Biochemist: The target is a bacterial protein containing a nucleotidyltransferase domain. What is the site like?

Structural biologist: Mostly helical, with aromatic and aliphatic side chains among charged ones. All structures here are predictions, and every effect on binding is judged from a model's assessment of the interface, not measured.

Biochemist: The target sequence is: MIKRKAITQELTPLIGKLKERLEKEEDVIFAYIIGSYAKGKAGPMSDIDIAVYLDRKKEEIFDRKISLNILITDILKTDEVDLVILNEASPLFVHHSLKNGKLLFSKDEKKRIAFLVKNLKEYFDMQYYYGRFKEAILKRIEEGKYGL

The starting minibinder, our first parent, is: MSALRRFTREEREEIREELEYTLEFVEELLRKYRNNDIDPEDLIILIEIYLRVRQPLIILDLEEEEEEEEEEREN

Modelled complex:
């Protein structure tokens, strides 16, 4: 028996309930819906991708992710949920997932922005093409072919 | 020949897309948080990234225009 169930329920009211319920969790500082649902490209077989940032120590995150996943699946009435804990996400994931993600709520905008800026800087510093490309750009500027 | 020609058009387009994606992200952050939601250190970082992304995009546009003009002369 195939365990995958198409999501047949109107999700807009359930996302509102999810936002309200997650906002009551003291340790959830901000949360996003990401992936295909954030881009408006979700099909009936698409997973619902939720990302959260927790006020939790590293050793507490594993157990908290389990309890949050149970909470989220209960509210959304489906097991087709992917929960990401942003505290441990890579800069690559953060950059490619959150720019087009939909912010559900934020309790601390300064912390959220600091998180985004930190990950954006790390992403930008890691990009291989920026290094090789930057060299070529600087050479073109030095040769006087393109003004700044 | 331009130092940028050592990159294929496909490679240059991939770089452009990543730079534009980054630029849009920086611009969204700067627009949304000018009202005291961003510490000065983070604002400086965003402005630095903005400037470092915008210059290469301008140069890529100029390179693409130059290539298009060359192709038109050959046709």
């Amino acid at each position: 028996m195939i365990k995958r169930k198409a999501i047949t329920q109107e999700l807009t009211p359930l996302i509102g309930k999810l936002k309200e319920r997650l906002e009551k969790e003291e340790d959830v500082i901000f949360a996003y819906i990401i992936g295909s649902y954030a881009k408006g490209k979700a099909g009936p077989m698409s997973d619902i991708d939720i990302a959260v940032y927790l006020d939790r120590k590293k050793e507490e995150i594993f157990d908290r992710k389990i309890s949050l996943n149970i909470l989220i699946t209960d509210i959304l009435k489906t097991d087709e949920v992917d929960l990401v804990i942003l505290n441990e996400a890579s800069p690559l994931f953060v950059h490619h997932s959150l720019k087009n993600g939909k912010l559900l709520f934020s309790k601390d905008e300064k912390k959220r922005i600091a998180f985004l800026v930190k990950n954006l800087k790390e992403y930008f510093d890691m990009q291989y093409y920026y290094g090789r490309f930057k060299e070529a750009i600087l050479k073109r500027i030095e040769e006087g072919k393109y003004g700044l | 020949m331009s130092a940028l020609r050592r990159f294929t058009r496909e490679e240059r387009e991939e770089i452009r897309e990543e730079l534009e994606y980054t630029l849009e992200f920086v611009e969204e952050l700067l627009r949304k948080y000018r009202n005291n939601d961003i510490d000065p250190e983070d604002l400086i970082i965003l402005i630095e990234i903005y400037l470092r992304v915008r210059q290469p995009l301008i140069i890529l546009d100029l390179e693409e225009e130059e290539e298009e003009e060359e192709e038109e002369r050959e046709n």

What does the binder substitution T22K do?

Structural biologist: T22, in the binder's first helix, hydrogen-bonds to target H95 and rests against it. The candidate is far inferior by the score. It has no reliable pose; lysine is probably too long for this close polar contact.

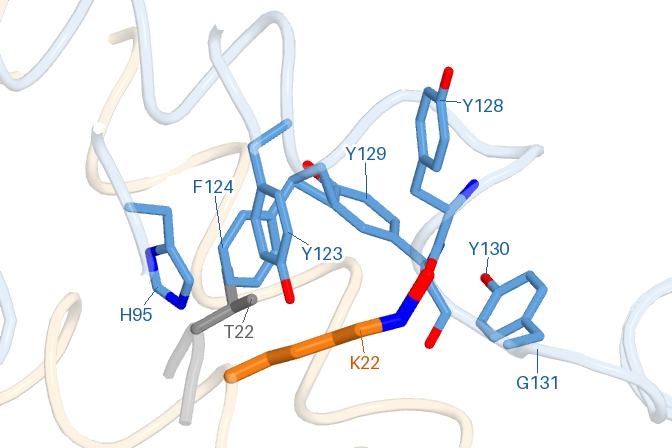
T22K near target H95 and Y123, with the old side chain gray, the new one orange and target residues blue. Dashes in these pictures mark polar contacts in a single prediction; the text follows the consensus of the predictions, so the two can differ.

Biochemist: What about L4E+Q55V?

Structural biologist: L4, in the opening loop, touches target F133, A136 and I137, while Q55, in the second helix, has no lasting partner. The score is about level, and the parent stays. Neither new residue holds a contact, suggesting that L4's packing is dispensable or offset by shifts elsewhere.

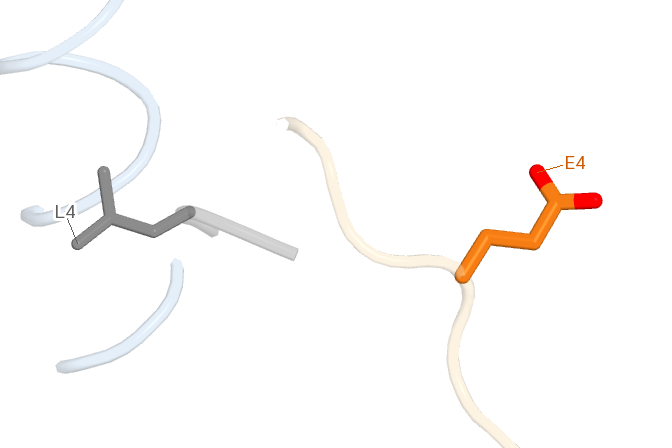
L4E, with the old binder overlaid on the new pose and no target residue near enough to draw.

Biochemist: And R52K+L60Y?

Structural biologist: In the second helix, R52 lies against target F124, and L60 against F133. By the score, this pair is inferior. Its placement is uncertain, so neither lysine's smaller charged group nor tyrosine's bulk can be singled out.

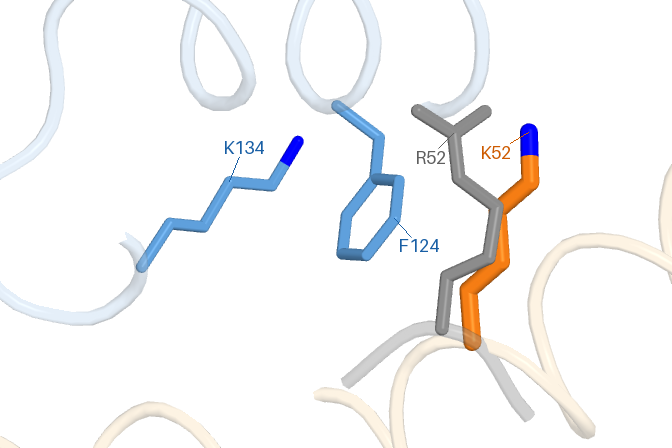
R52K with target F124 and K134.

Biochemist: How does F7N fare?

Structural biologist: F7 reaches from the opening loop to target R132, F133 and A136. The score is essentially unchanged, so the parent remains. Asparagine makes no persistent contact, which suggests the ring contributes little in this design.

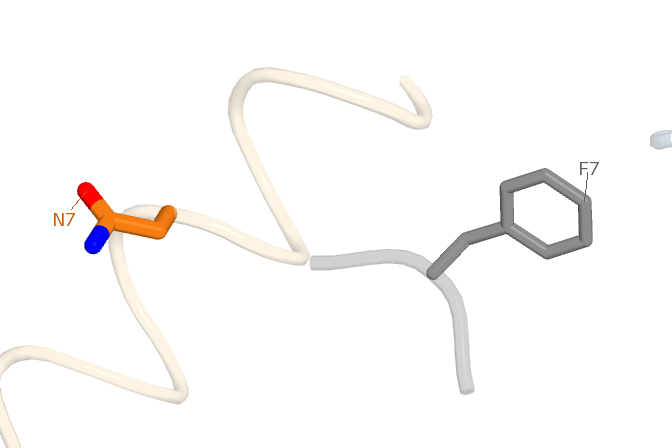
F7N, with the old binder overlaid on the new pose and no target residue within drawing range.

Biochemist: What happens with T22Q?

Structural biologist: It replaces the threonine bonded to target H95, and comes out far inferior by the score. No dependable pose emerges. Glutamine can hydrogen-bond but, like lysine, is long, so threonine's compact shape seems to matter.

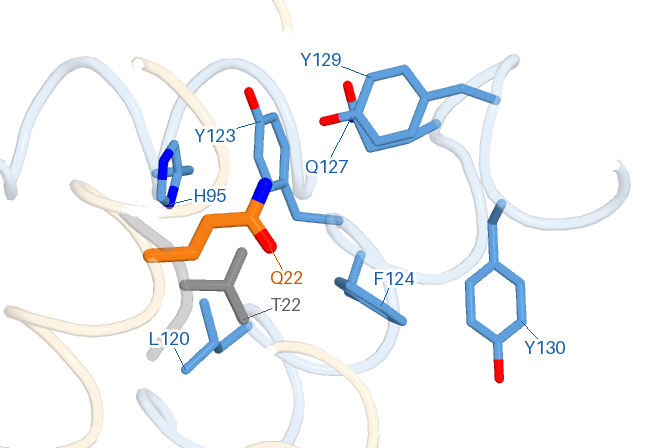
T22Q with target H95, L120 and Y123.

Biochemist: And T22Q+E63F?

Structural biologist: Besides T22's bond to target H95, this alters E63, which forms a salt bridge from the second helix to target R140. The score marks it far inferior. The pose is unresolved, and since T22Q does that alone, we learn little about E63F.

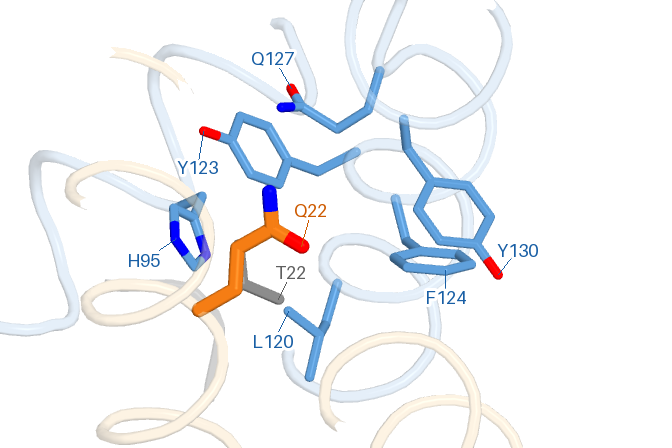
T22Q in the double substitution, with target H95, Y123 and F124.

Biochemist: What does P56A do?

Structural biologist: P56 sits within the second helix, against target F133 and I137. This candidate is far superior by the score and becomes the parent. Alanine keeps the F133 contact, and the binder's opening loop shifts, with R5 making a backbone hydrogen bond to target R132. Alanine probably steadies the helix by supplying the backbone NH that proline lacks, while staying small.

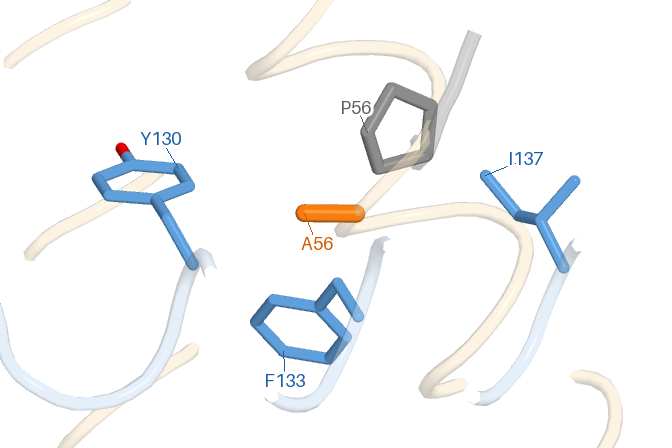
P56A with target Y130, F133 and I137.

Biochemist: How about R52L+I59R on that parent?

Structural biologist: R52 meets target F124, and I59, further along the same helix, meets F133 and I137. The result is inferior by the score. Leucine retains F124 and adds Y130, but the new arginine finds no stable partner. Losing I59's hydrophobic packing is a plausible cause, though neither substitution is isolated.

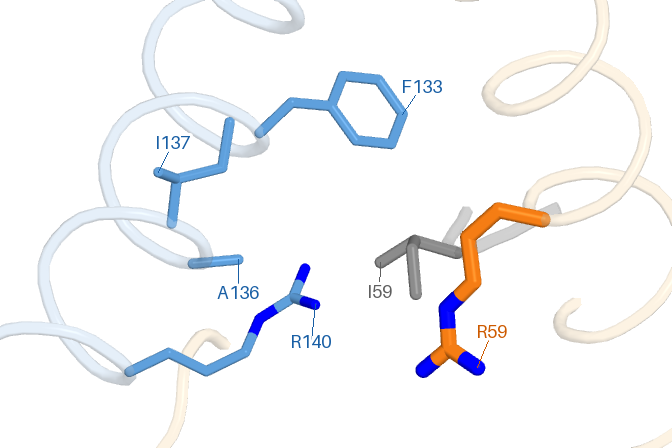
I59R with target F133, I137 and R140.

Biochemist: And L19K+F25H?

Structural biologist: Both lie in the first helix, L19 against target Y129, Y130 and F133, and F25 against H95 and K99. Together they are far inferior by the score, with no trustworthy pose. A charge among aromatic rings could be responsible, as could the smaller, more polar histidine.

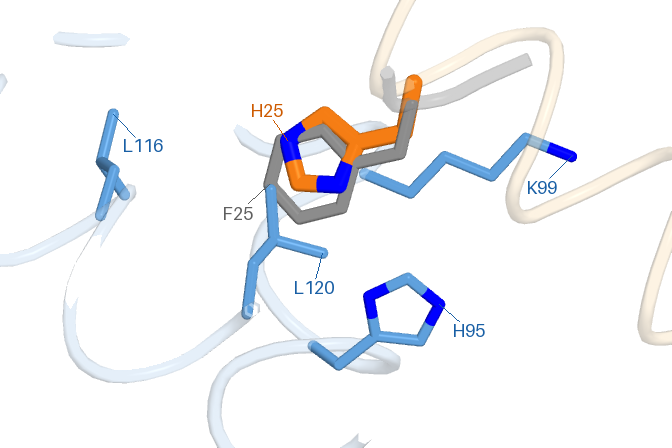
F25H with target H95, K99, L116 and L120.

Biochemist: What about F25L?

Structural biologist: It replaces the ring lying against target H95 and K99. By the score, the candidate is far inferior. Leucine touches target L120 instead, and binder Y21 loses its hydrogen bonds to the backbone of H95 and H96. The ring apparently helps position this stretch of helix in a way that hydrophobicity alone cannot.

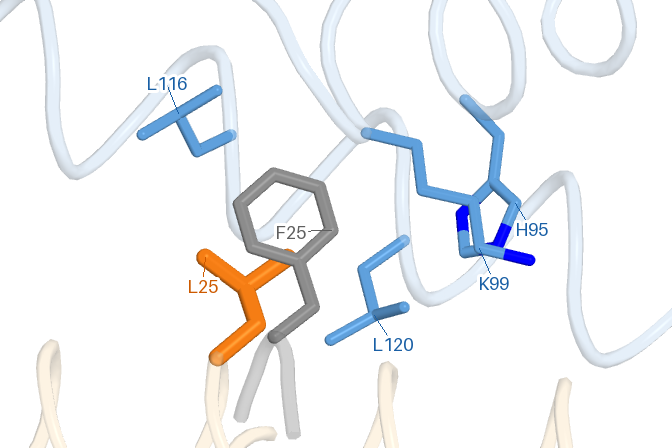
F25L with target H95, K99 and L120.

Biochemist: How does L19M compare?

Structural biologist: L19 nestles among target Y129, Y130 and F133. The score rates methionine inferior. It keeps Y129 and reaches F124 but gives up Y130 and F133, so branched leucine probably fills this aromatic patch more snugly.

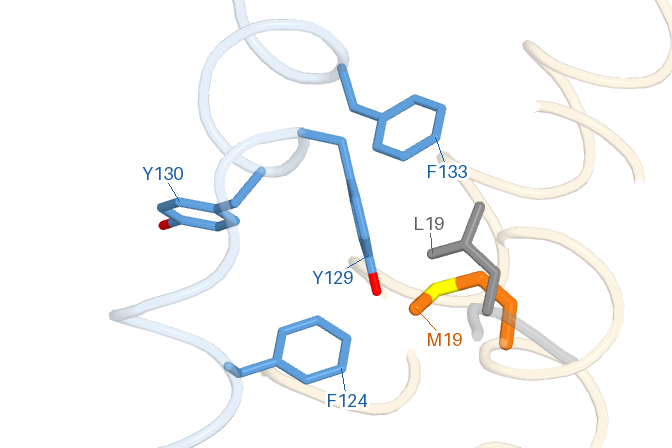
L19M with target F124, Y129, Y130 and F133.

Biochemist: And A56L?

Structural biologist: A56 touches target F133. Leucine there is inferior by the score. It adds target F124, but binder L19 loses F133 and L4 loses R132 and A136. The extra bulk may displace neighbouring contacts, consistent with a position suited to something small and helix-friendly.

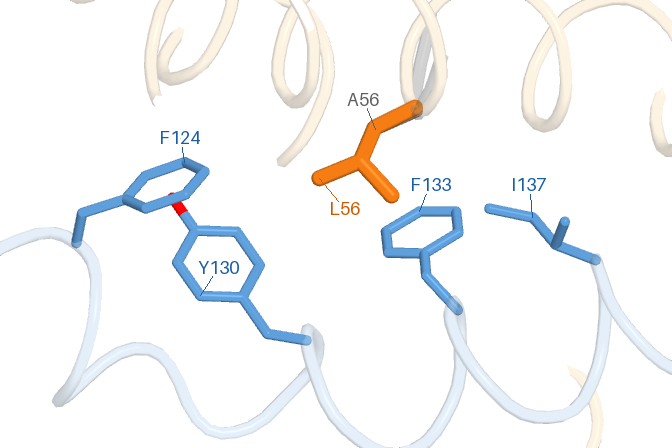
A56L with target F124, F133 and I137.

Biochemist: What comes of I15P+L19E?

Structural biologist: I15, in the first helix, contacts target Y129 and F133, both shared with L19, which also meets Y130. This candidate proves far inferior by the score and cannot be placed reliably. Proline may disrupt the helix, and glutamate would put a charge in a hydrophobic patch; either could suffice.

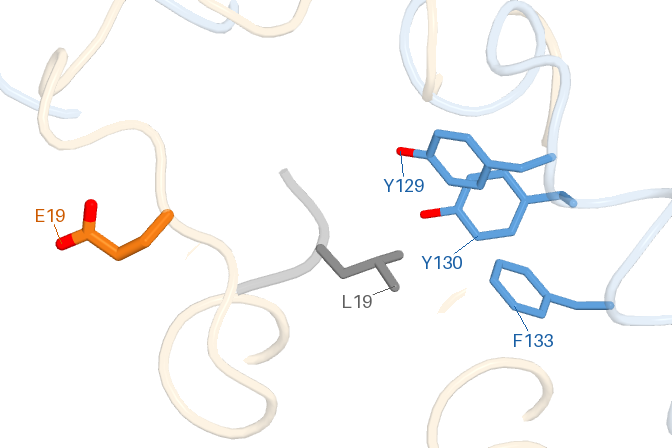
L19E overlaid on the parent's pose, with target Y129, Y130 and F133.

Biochemist: And F25E+D42Y?

Structural biologist: F25 rests on target H95 and K99, and D42, in the second helix, on V117. By the score, the pair is inferior. Tyrosine spans target A114, V117 and K118, while glutamate touches L120. As with F25L, binder Y21 loses its bonds to the target backbone, again implicating the missing ring. Tyrosine might soften the loss, but it isn't tested alone.

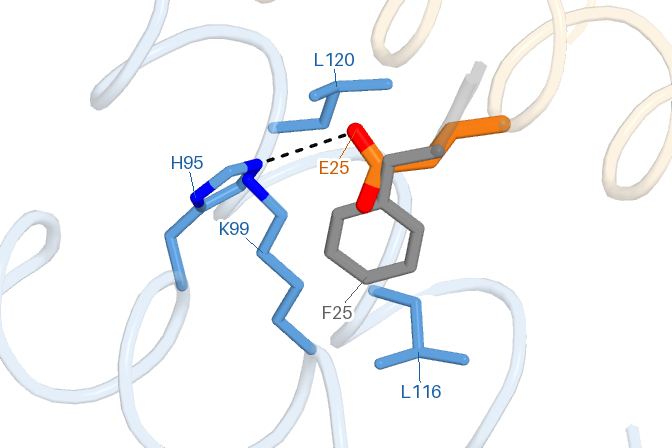
F25E with target H95, K99 and L120.

Biochemist: What about E18D+D37N?

Structural biologist: E18, in the first helix, hydrogen-bonds to target Y123. D37, in the loop between the helices, sits against the like-charged target E109. The candidate is superior by the score and takes over as parent. Aspartate bonds to both Y123 and Y129, while asparagine still touches E109 without the charge clash. The added bond, the relieved repulsion or both may account for the gain.

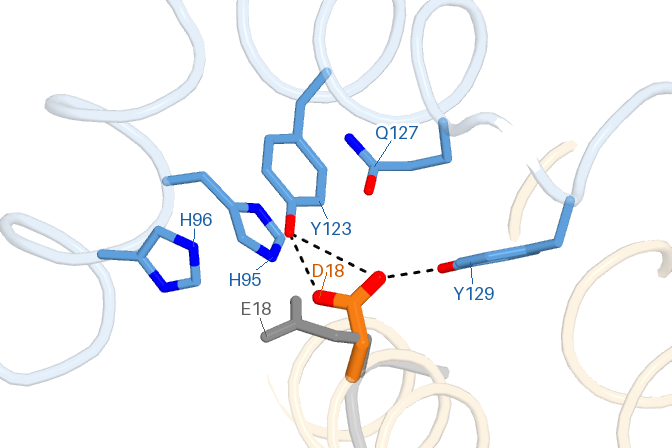
E18D with target H95, Y123 and Y129.

Biochemist: And R5L?

Structural biologist: R5, in the opening loop, makes a backbone hydrogen bond to target R132. The score puts this candidate down as inferior. Leucine lies against R132 and A136, but that bond is gone, as is binder E63's salt bridge to R132. Since leucine has the same backbone, a shift of the loop is the likelier explanation.

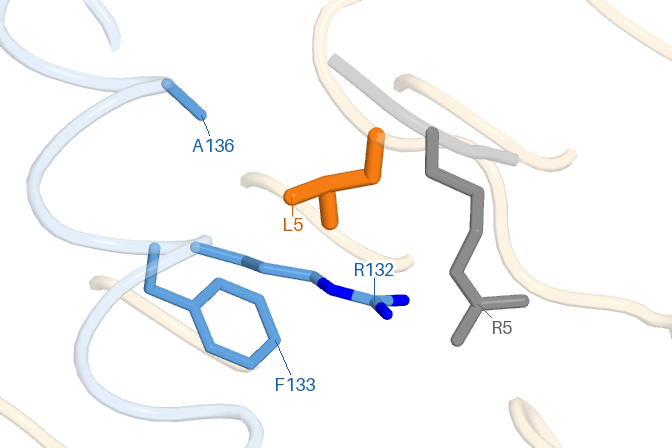
R5L, with the old binder overlaid on the new pose, beside target R132, F133 and A136.

Biochemist: Which design comes out best overall?

Structural biologist: The one carrying E18D+D37N+P56A, which is far superior to the start by the score and has a confidently predicted interface.

Its sequence is: MSALRRFTREEREEIREDLEYTLEFVEELLRKYRNNNIDPEDLIILIEIYLRVRQALIILDLEEEEEEEEEEREN

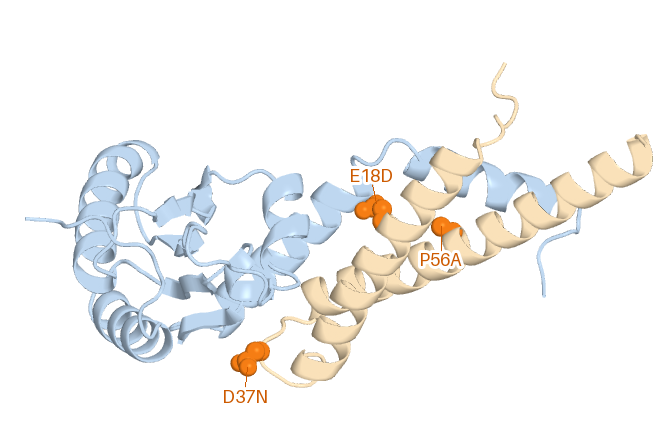
The final complex, with the target pale blue, the binder pale orange and the side chains that differ from the start as orange spheres.

Biochemist: So what does this target want from a binder?

Structural biologist: The predictions favor compact T22 against target H95, with F25's ring nearby apparently supporting Y21's bonds to the target backbone. Around target Y129 and F133, they favor leucine at binder position 19, a small helix-forming residue at 56, and probably hydrophobic side chains at 15 and 59. Binder I45, L46 and I49 cover the stretch from target V117 to F124, though they go untested.

Among polar contacts, the models prefer keeping R5 and pairing a short acid at 18, facing target Y123 and Y129, with a neutral residue at 37, beside target E109. Binder positions 4 and 7 look tolerant, at least in the starting design. The predictions argue against long side chains at 22, losing the ring at 25, proline or bulk at 56, and probably charges pointing into the aromatic patch.